# Substitutions in a minibinder against an SCP2 sterol-binding domain-containing protein

The target, an SCP2 sterol-binding domain-containing protein from Hamadaea: MSNPTEAFFTELADRGQDPRLAGASGALRIDVHTDGDLAGKPSGHWLITFGDGEVAVARGKAPADCVVQITDDLLDRLVTGEANGMASVLRGAMSIQGDIELPIQLQRIFPGPPASRVSALEASGSAS

The starting design, a 75-residue minibinder: GYKVNLKYEGYRLRITFEDENGNIKTLLVPFSKKKEFRLDPFQQEILKAFVIYVFKNGLSVEEIIETLREYIKEQ

Co-folded model of the target and the binder:
């Protein structure tokens, strides 16, 4: 049985596409760490390549436009929807090297936690 | 092109987005009186890039609000 991260990327690779990635392209590598030391040697790698809504997933250390260092625990929480991807990026819970727009584009493929109702005042001087 | 400005106003963050035609949208995000937060310059660059992405692609501003609430909640 695959762990949640493995299950998620297997299903993504099996789909081979995600409409939320239309208009986005690139290669992003995720280096996974089991001990919380993001400066140390990763224990595993995922390579996600995408373009025009198509997506492919491979394992192994390959060159990428962006490399993300993340713990296995946080990645499990991202793929299960227990953590919010953009909040994790913003908090600095992962290390990002390279094209920072790729994680922003890619984070939408992950489920998010159920949204809380959030108060916001929108003051706009423009047409929508 | 696009411009984003972040301004702290008491217990809220003002986010102003200006598109390439000069149209301006403003989002006000409250945070806790107990816990003042400040984004460092790198965090600000990430947030600005995300705001541009959301508005440029016509996505819901709820994504921005949810992100900041989750960030603030885990402070």
């Amino acid at each position: 049985m695959s762990n949640p991260t493995e299950a998620f990327f297997t299903e993504l690779a099996d789909r081979g596409q995600d409409p939320r990635l239309a208009g986005a392209s690139g290669a992003l590598r995720i280096d996974v760490h089991t001990d919380g030391d993001l400066a140390g040697k990763p224990s595993g790698h995922w390579l996600i390549t995408f373009g025009d809504g198509e997506v492919a997933v491979a394992r192994g250390k390959a060159p990428a436009d962006c490399v993300v260092q993340i713990t296995d625990d946080l990645l499990d929480r991202l793929v299960t929807g227990e953590a919010n991807g953009m909040a994790s990026v913003l908090r600095g819970a992962m290390s990002i090297q390279g094209d920072i727009e790729l994680p922003i584009q890619l984070q939408r493929i992950f489920p998010g936690p159920p949204a809380s109702r959030v108060s916001a005042l929108e003051a706009s001087g423009s047409a929508s | 092109g696009y411009k984003v400005n972040l301004k702290y106003e008491g217990y809220r963050l003002r986010i102003t987005f200006e598109d390439e035609n000069g149209n301006i949208k403003t989002l006000l995000v409250p945070f806790s009186k107990k816990k003042e937060f400040r984004l460092d310059p790198f965090q600000q660059e990430i947030l600005k890039a995300f705001v541009i992405y959301v508005f440029k692609n016509g996505l819901s501003v709820e994504e921005i609000i949810e992100t900041l609430r989750e960030y603030i909640k885990e402070q």

The site on the target is mostly helical. It offers hydrophobic side chains, including Met86, Val89, Leu90 and Ile104, alongside polar Asn84 and positively charged Arg91 and Arg108. The starting binder meets these mainly with its two helices, while its third strand makes backbone hydrogen bonds near the target's C-terminus.

All structures here are computed models, and every effect on binding is predicted from them rather than measured. Each mutant carries one new substitution and is compared with the incumbent, the best design so far.

## E74H

The binder's Glu74, in the loop after helix 2, rests against the target's Arg91 and forms a salt bridge with it. Histidine leaves predicted binding about the same, so the starting design stays. His74 still touches Arg91, but the salt bridge goes, as does one between binder Glu63 and target Arg108. Neither charge pair appears essential.

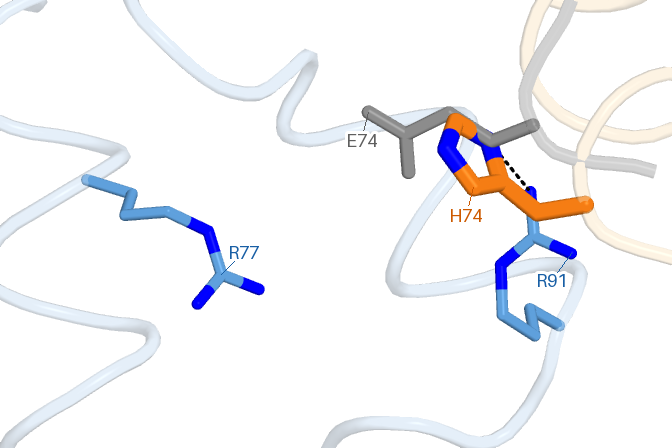
E74H beside target Arg77 and Arg91, with the old side chain gray, the new one orange and target residues blue. These views use one predicted model apiece and draw its polar contacts as dashes; the discussion ignores those that don't recur across predictions.

## I46F

Ile46, on binder helix 1, contacts the target's Val89 and Leu90. Phenylalanine is predicted to strengthen binding, and this mutant becomes the incumbent.

The ring reaches target Met86, Val89, Ile96, Ile100 and Ile104. The binder also shifts position: its Phe42 now meets Val89, and its Glu63 loses the salt bridge to Arg108. The larger side chain probably covers hydrophobic surface that isoleucine cannot reach, though the shift may contribute too.

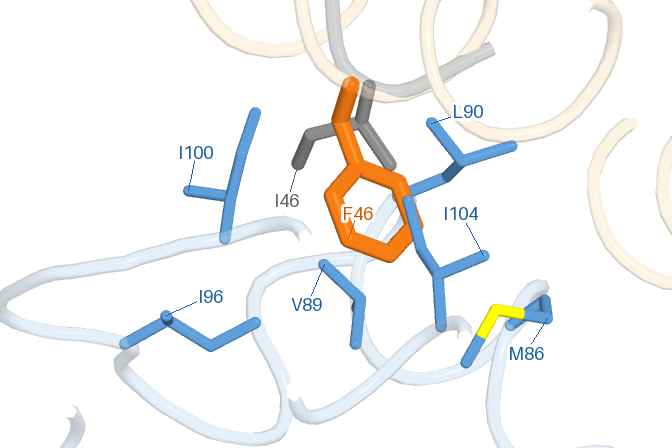
I46F among target Met86, Val89, Leu90, Ile96, Ile100 and Ile104.

## L68I

On binder helix 2, Leu68 only grazes the target's Leu90. The isoleucine mutant ranks about level with the incumbent and is set aside. Ile68 has no consistent target contact, which suggests that the glancing touch is worth little.

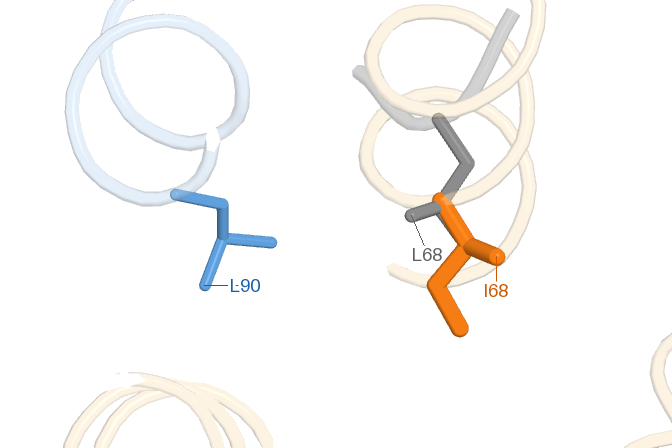
L68I with target Leu90.

## A49R

Ala49, on binder helix 1, brushes the target's Ile100 and Ile104. Arginine makes no appreciable difference to the prediction, and alanine stays.

Arg49 lies against target Ile100 and Glu101, forming a salt bridge with the latter. Elsewhere, binder Glu70 gains contact with Ala87, while binder Phe46 loses Ile96. The changes may offset each other, and salt bridges often yield little because both charges must shed water to pair.

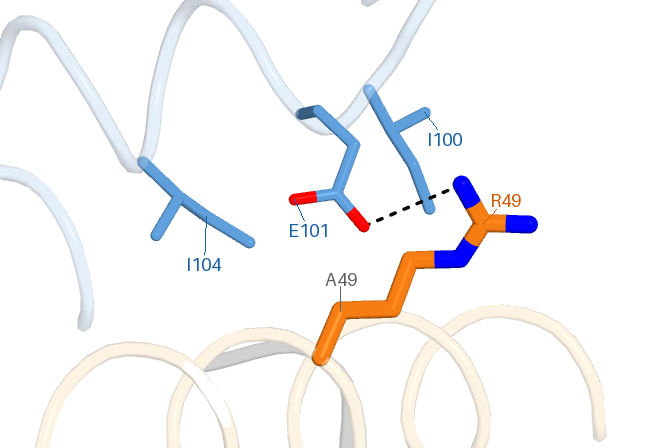
A49R near target Ile100, Glu101 and Ile104.

## F42I

Phe42, on binder helix 1, sits against the target's Val89. With isoleucine, predicted binding is weaker, so the incumbent keeps its ring. Ile42 makes no lasting target contact, and binder Phe46 loses touch with target Ile100. The shorter, branched side chain apparently cannot span the gap.

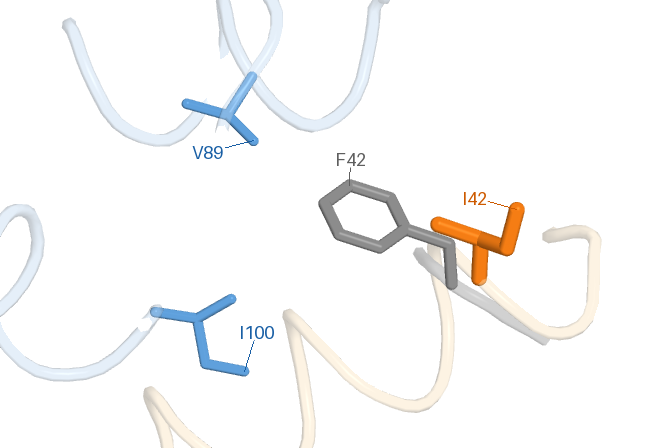
F42I with target Val89 and Ile100.

## E66L

In the incumbent, Glu66 of helix 2 touches the target's Pro113. Leucine comes out neither ahead nor behind and is not kept. Leu66 has no stable target partner; meanwhile binder Glu70 picks up Ala87 and binder Phe46 loses Ile100. Added hydrophobicity probably offers little unless it settles against the target.

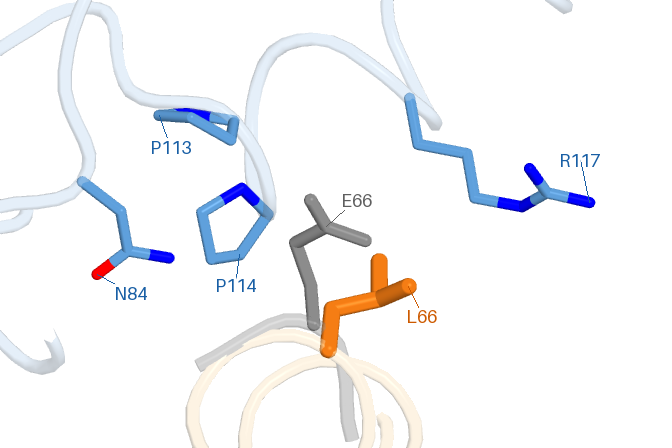
E66L near target Asn84, Pro113, Pro114 and Arg117.

## E70D

Glu70, on binder helix 2, contacts the target's Asn84. Aspartate, with the same charge and one fewer methylene, is favored by the calculation and joins I46F in the incumbent.

Asp70 fits against target Ala87 and engages Arg91 through both a salt bridge and a backbone hydrogen bond. The shorter side chain seems to put the carboxylate at a more suitable distance from the arginine. Even a conservative substitution can change a residue's partners.

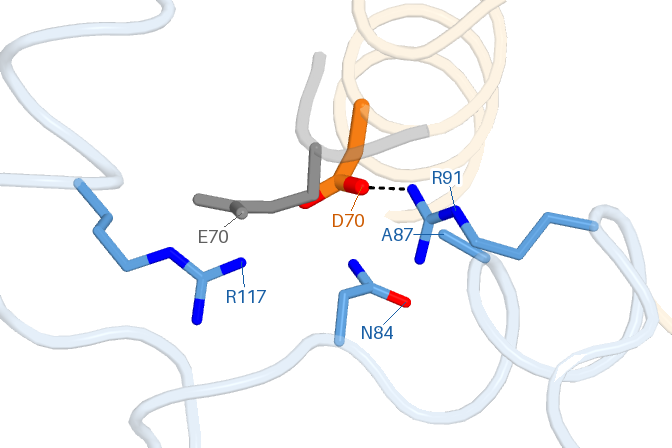
E70D with target Asn84, Ala87, Arg91 and Arg117.

## E36T

Glu36 lies in a binder loop with no regular target contact. Predicted binding is essentially unchanged with threonine, and the incumbent stands. Thr36 also stays off the target. Binder Glu74 loses its salt bridge to target Arg91, again suggesting that this pair is dispensable.

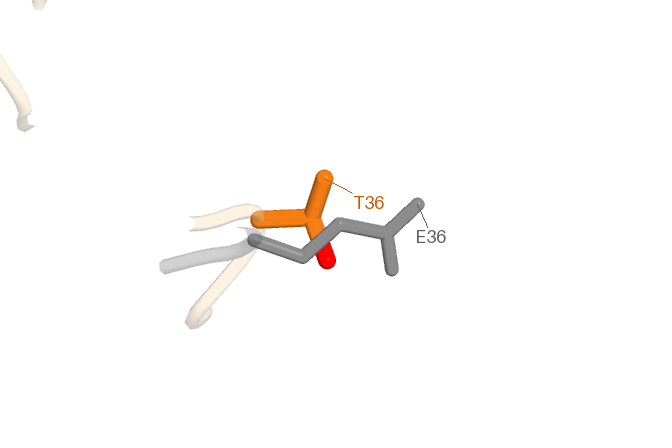
E36T, with no target residue close enough to draw.

## E62F

Glu62, on binder helix 2, has no persistent contact with the target. The phenylalanine mutant comes out ahead in the prediction, so E62F is carried forward with I46F and E70D.

Phe62 makes no persistent contact either, and binder Glu74 ceases to rest on target Arg91. The substitution removes a negative charge and adds an aromatic ring, but the contacts do not explain the gain.

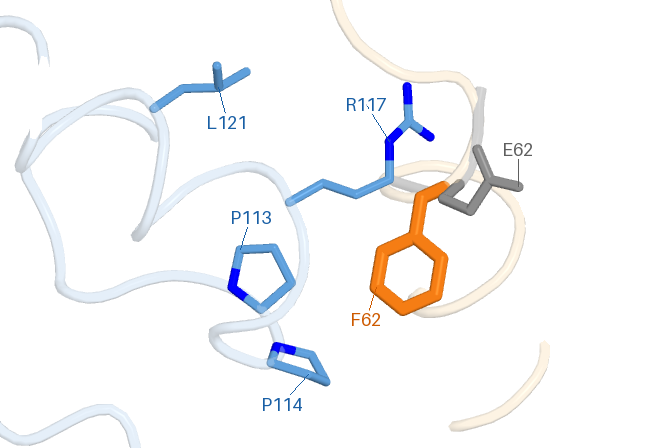
E62F with target Pro113, Pro114, Arg117 and Leu121.

## N5E

Asn5, on binder strand 1, does not engage the target. Glutamate ranks about the same and is not adopted. It finds no target partner either, so the added charge probably lies too far away to matter.

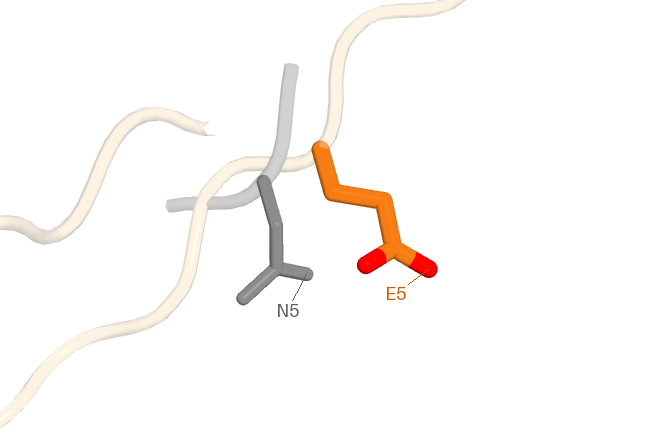
N5E, with no target residue within drawing range.

## L28I

Leu28, on binder strand 3, touches target Leu121 in the starting design but has no reliable target contact in the incumbent. Isoleucine is predicted to weaken binding, and leucine remains. Ile28 likewise lacks a target partner, while binder Glu74 regains contact with Arg91. These contacts leave the loss unexplained.

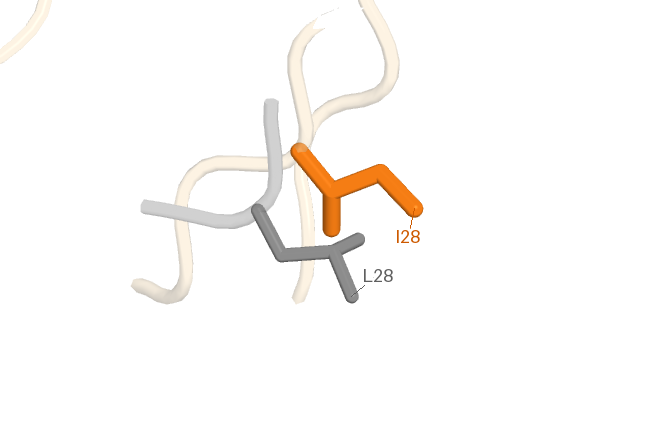
L28I, with no target residue near enough to show.

## V51I

Val51 belongs to binder helix 1 but makes no sustained target contact. The calculation treats isoleucine as roughly equivalent, so valine stays. Ile51 does not engage the target either, and its extra carbon presumably adds nothing to the interface.

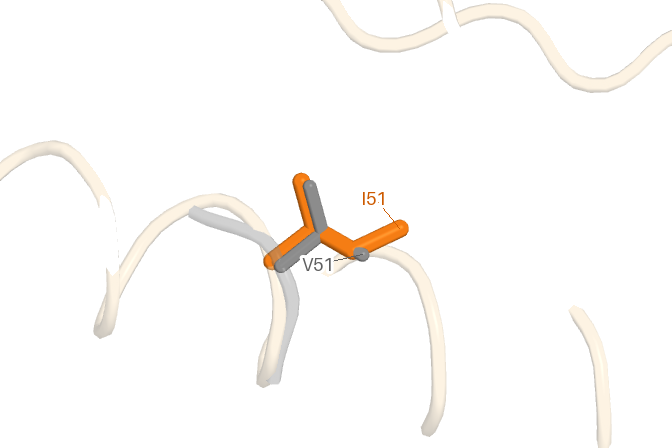
V51I, with no target residue close enough to appear.

## K3S

Lys3, on binder strand 1, has no settled contact with the target. Serine leaves the ranking much as it was, and the incumbent is retained. Ser3 is also off the interface. Binder Phe62 touches target Leu121 in this model, without evident benefit.

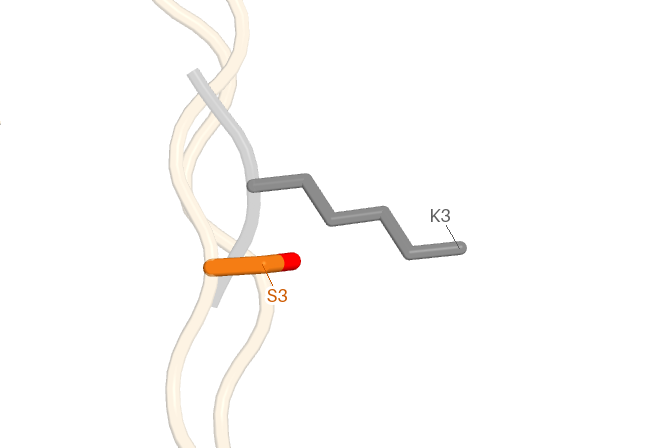
K3S, with no target residue near enough to draw.

## Y71E

Tyr71, on binder helix 2, lies against the target's Leu90 and Arg91. With glutamate, predicted binding is far weaker, and tyrosine is kept.

Glu71 touches Arg91 but not Leu90. Binder Asp70 loses its Asn84 contact and its backbone hydrogen bond to Arg91, binder Phe42 trades Val89 for Ile100, and binder Leu47 meets Leu90. The ring probably both covers Leu90 and steadies the surrounding interface, work that an acid cannot do even beside an arginine.

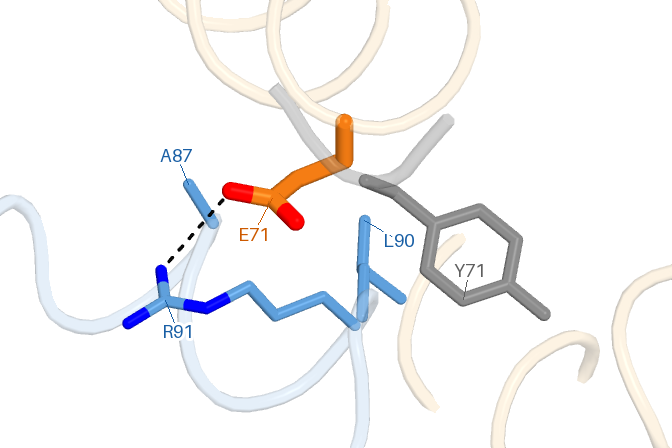
Y71E with target Ala87, Leu90 and Arg91.

## F50M

Phe50, on binder helix 1, presses against the target's Met86 and Ile104. Methionine is disfavored by the calculation, so the incumbent holds.

Met50 keeps the same partners. Binder Ala49 even gains contact with Ile100, and binder Glu63 and Glu66 form salt bridges with target Arg108 and Arg117, respectively. A broad, rigid ring may fill this space better than a flexible chain, by more than the added contacts can repay.

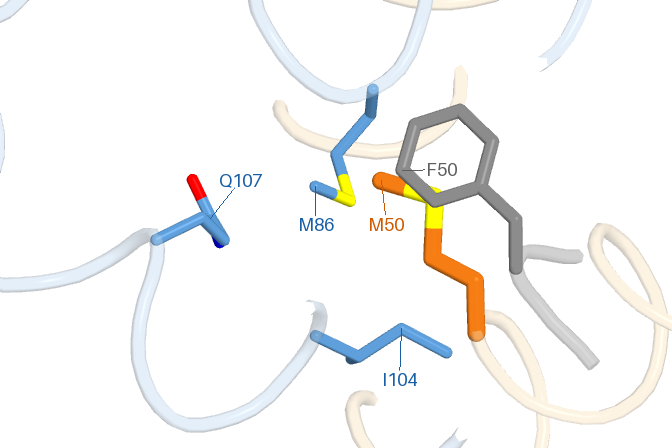
F50M beside target Met86, Ile104 and Gln107.

## D70N

The incumbent's Asp70, on helix 2, touches target Asn84 and Ala87 and holds Arg91 by a salt bridge and a backbone hydrogen bond. Asparagine, similar in size but neutral, ranks worse, and aspartate stays.

Asn70 preserves these contacts, except that an ordinary hydrogen bond replaces the salt bridge; binder Glu74 also returns to Arg91. Since aspartate outranks both glutamate and asparagine, this position appears to need negative charge and short reach together.

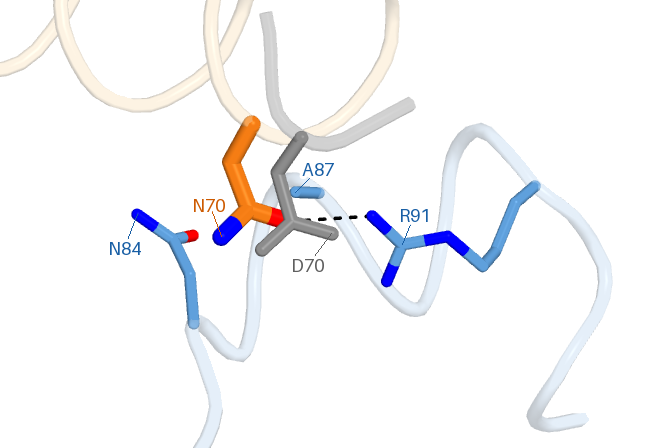
D70N with target Asn84, Ala87 and Arg91.

## The design with I46F, E62F and E70D

The best design overall: GYKVNLKYEGYRLRITFEDENGNIKTLLVPFSKKKEFRLDPFQQEFLKAFVIYVFKNGLSVFEIIETLRDYIKEQ

Its predicted binding is far stronger than that of the starting design, and its interface is modelled with confidence.

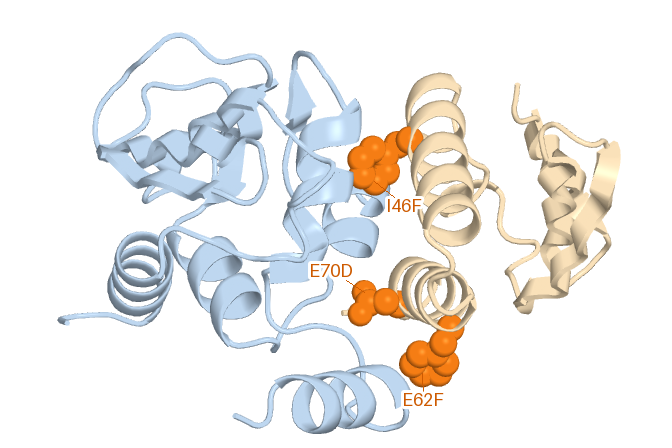
The whole final complex, with the target pale blue, the binder pale orange and the side chains changed by I46F, E62F and E70D as orange spheres.

## What this target wants from a binder

The predictions favor aromatic side chains on binder helix 1, facing the target's hydrophobic surface. Phe46 is central, spanning target Met86, Val89, Leu90, Ile96, Ile100 and Ile104 in the final model. Phe42 covers target Val89, and Phe50 covers Met86 and Ile104. Binder Gln43, Glu45, Tyr53, Leu59 and Thr67 also touch the target, but their preferences are untested.

On helix 2, the predictions favor a short acid at position 70 to pair with target Arg91, and tyrosine at 71 to lie across Leu90 and Arg91. They also prefer phenylalanine to glutamate at binder position 62, and leucine to isoleucine at 28, for reasons the contacts do not reveal.

By the same calculations, the things to avoid in the binder are isoleucine at 42 or 46, methionine at 50, a longer or neutral replacement for Asp70 and, above all, glutamate at 71. Extra salt bridges elsewhere bring no clear predicted gain, so the aromatic packing and the pairing of binder Asp70 with target Arg91 come first.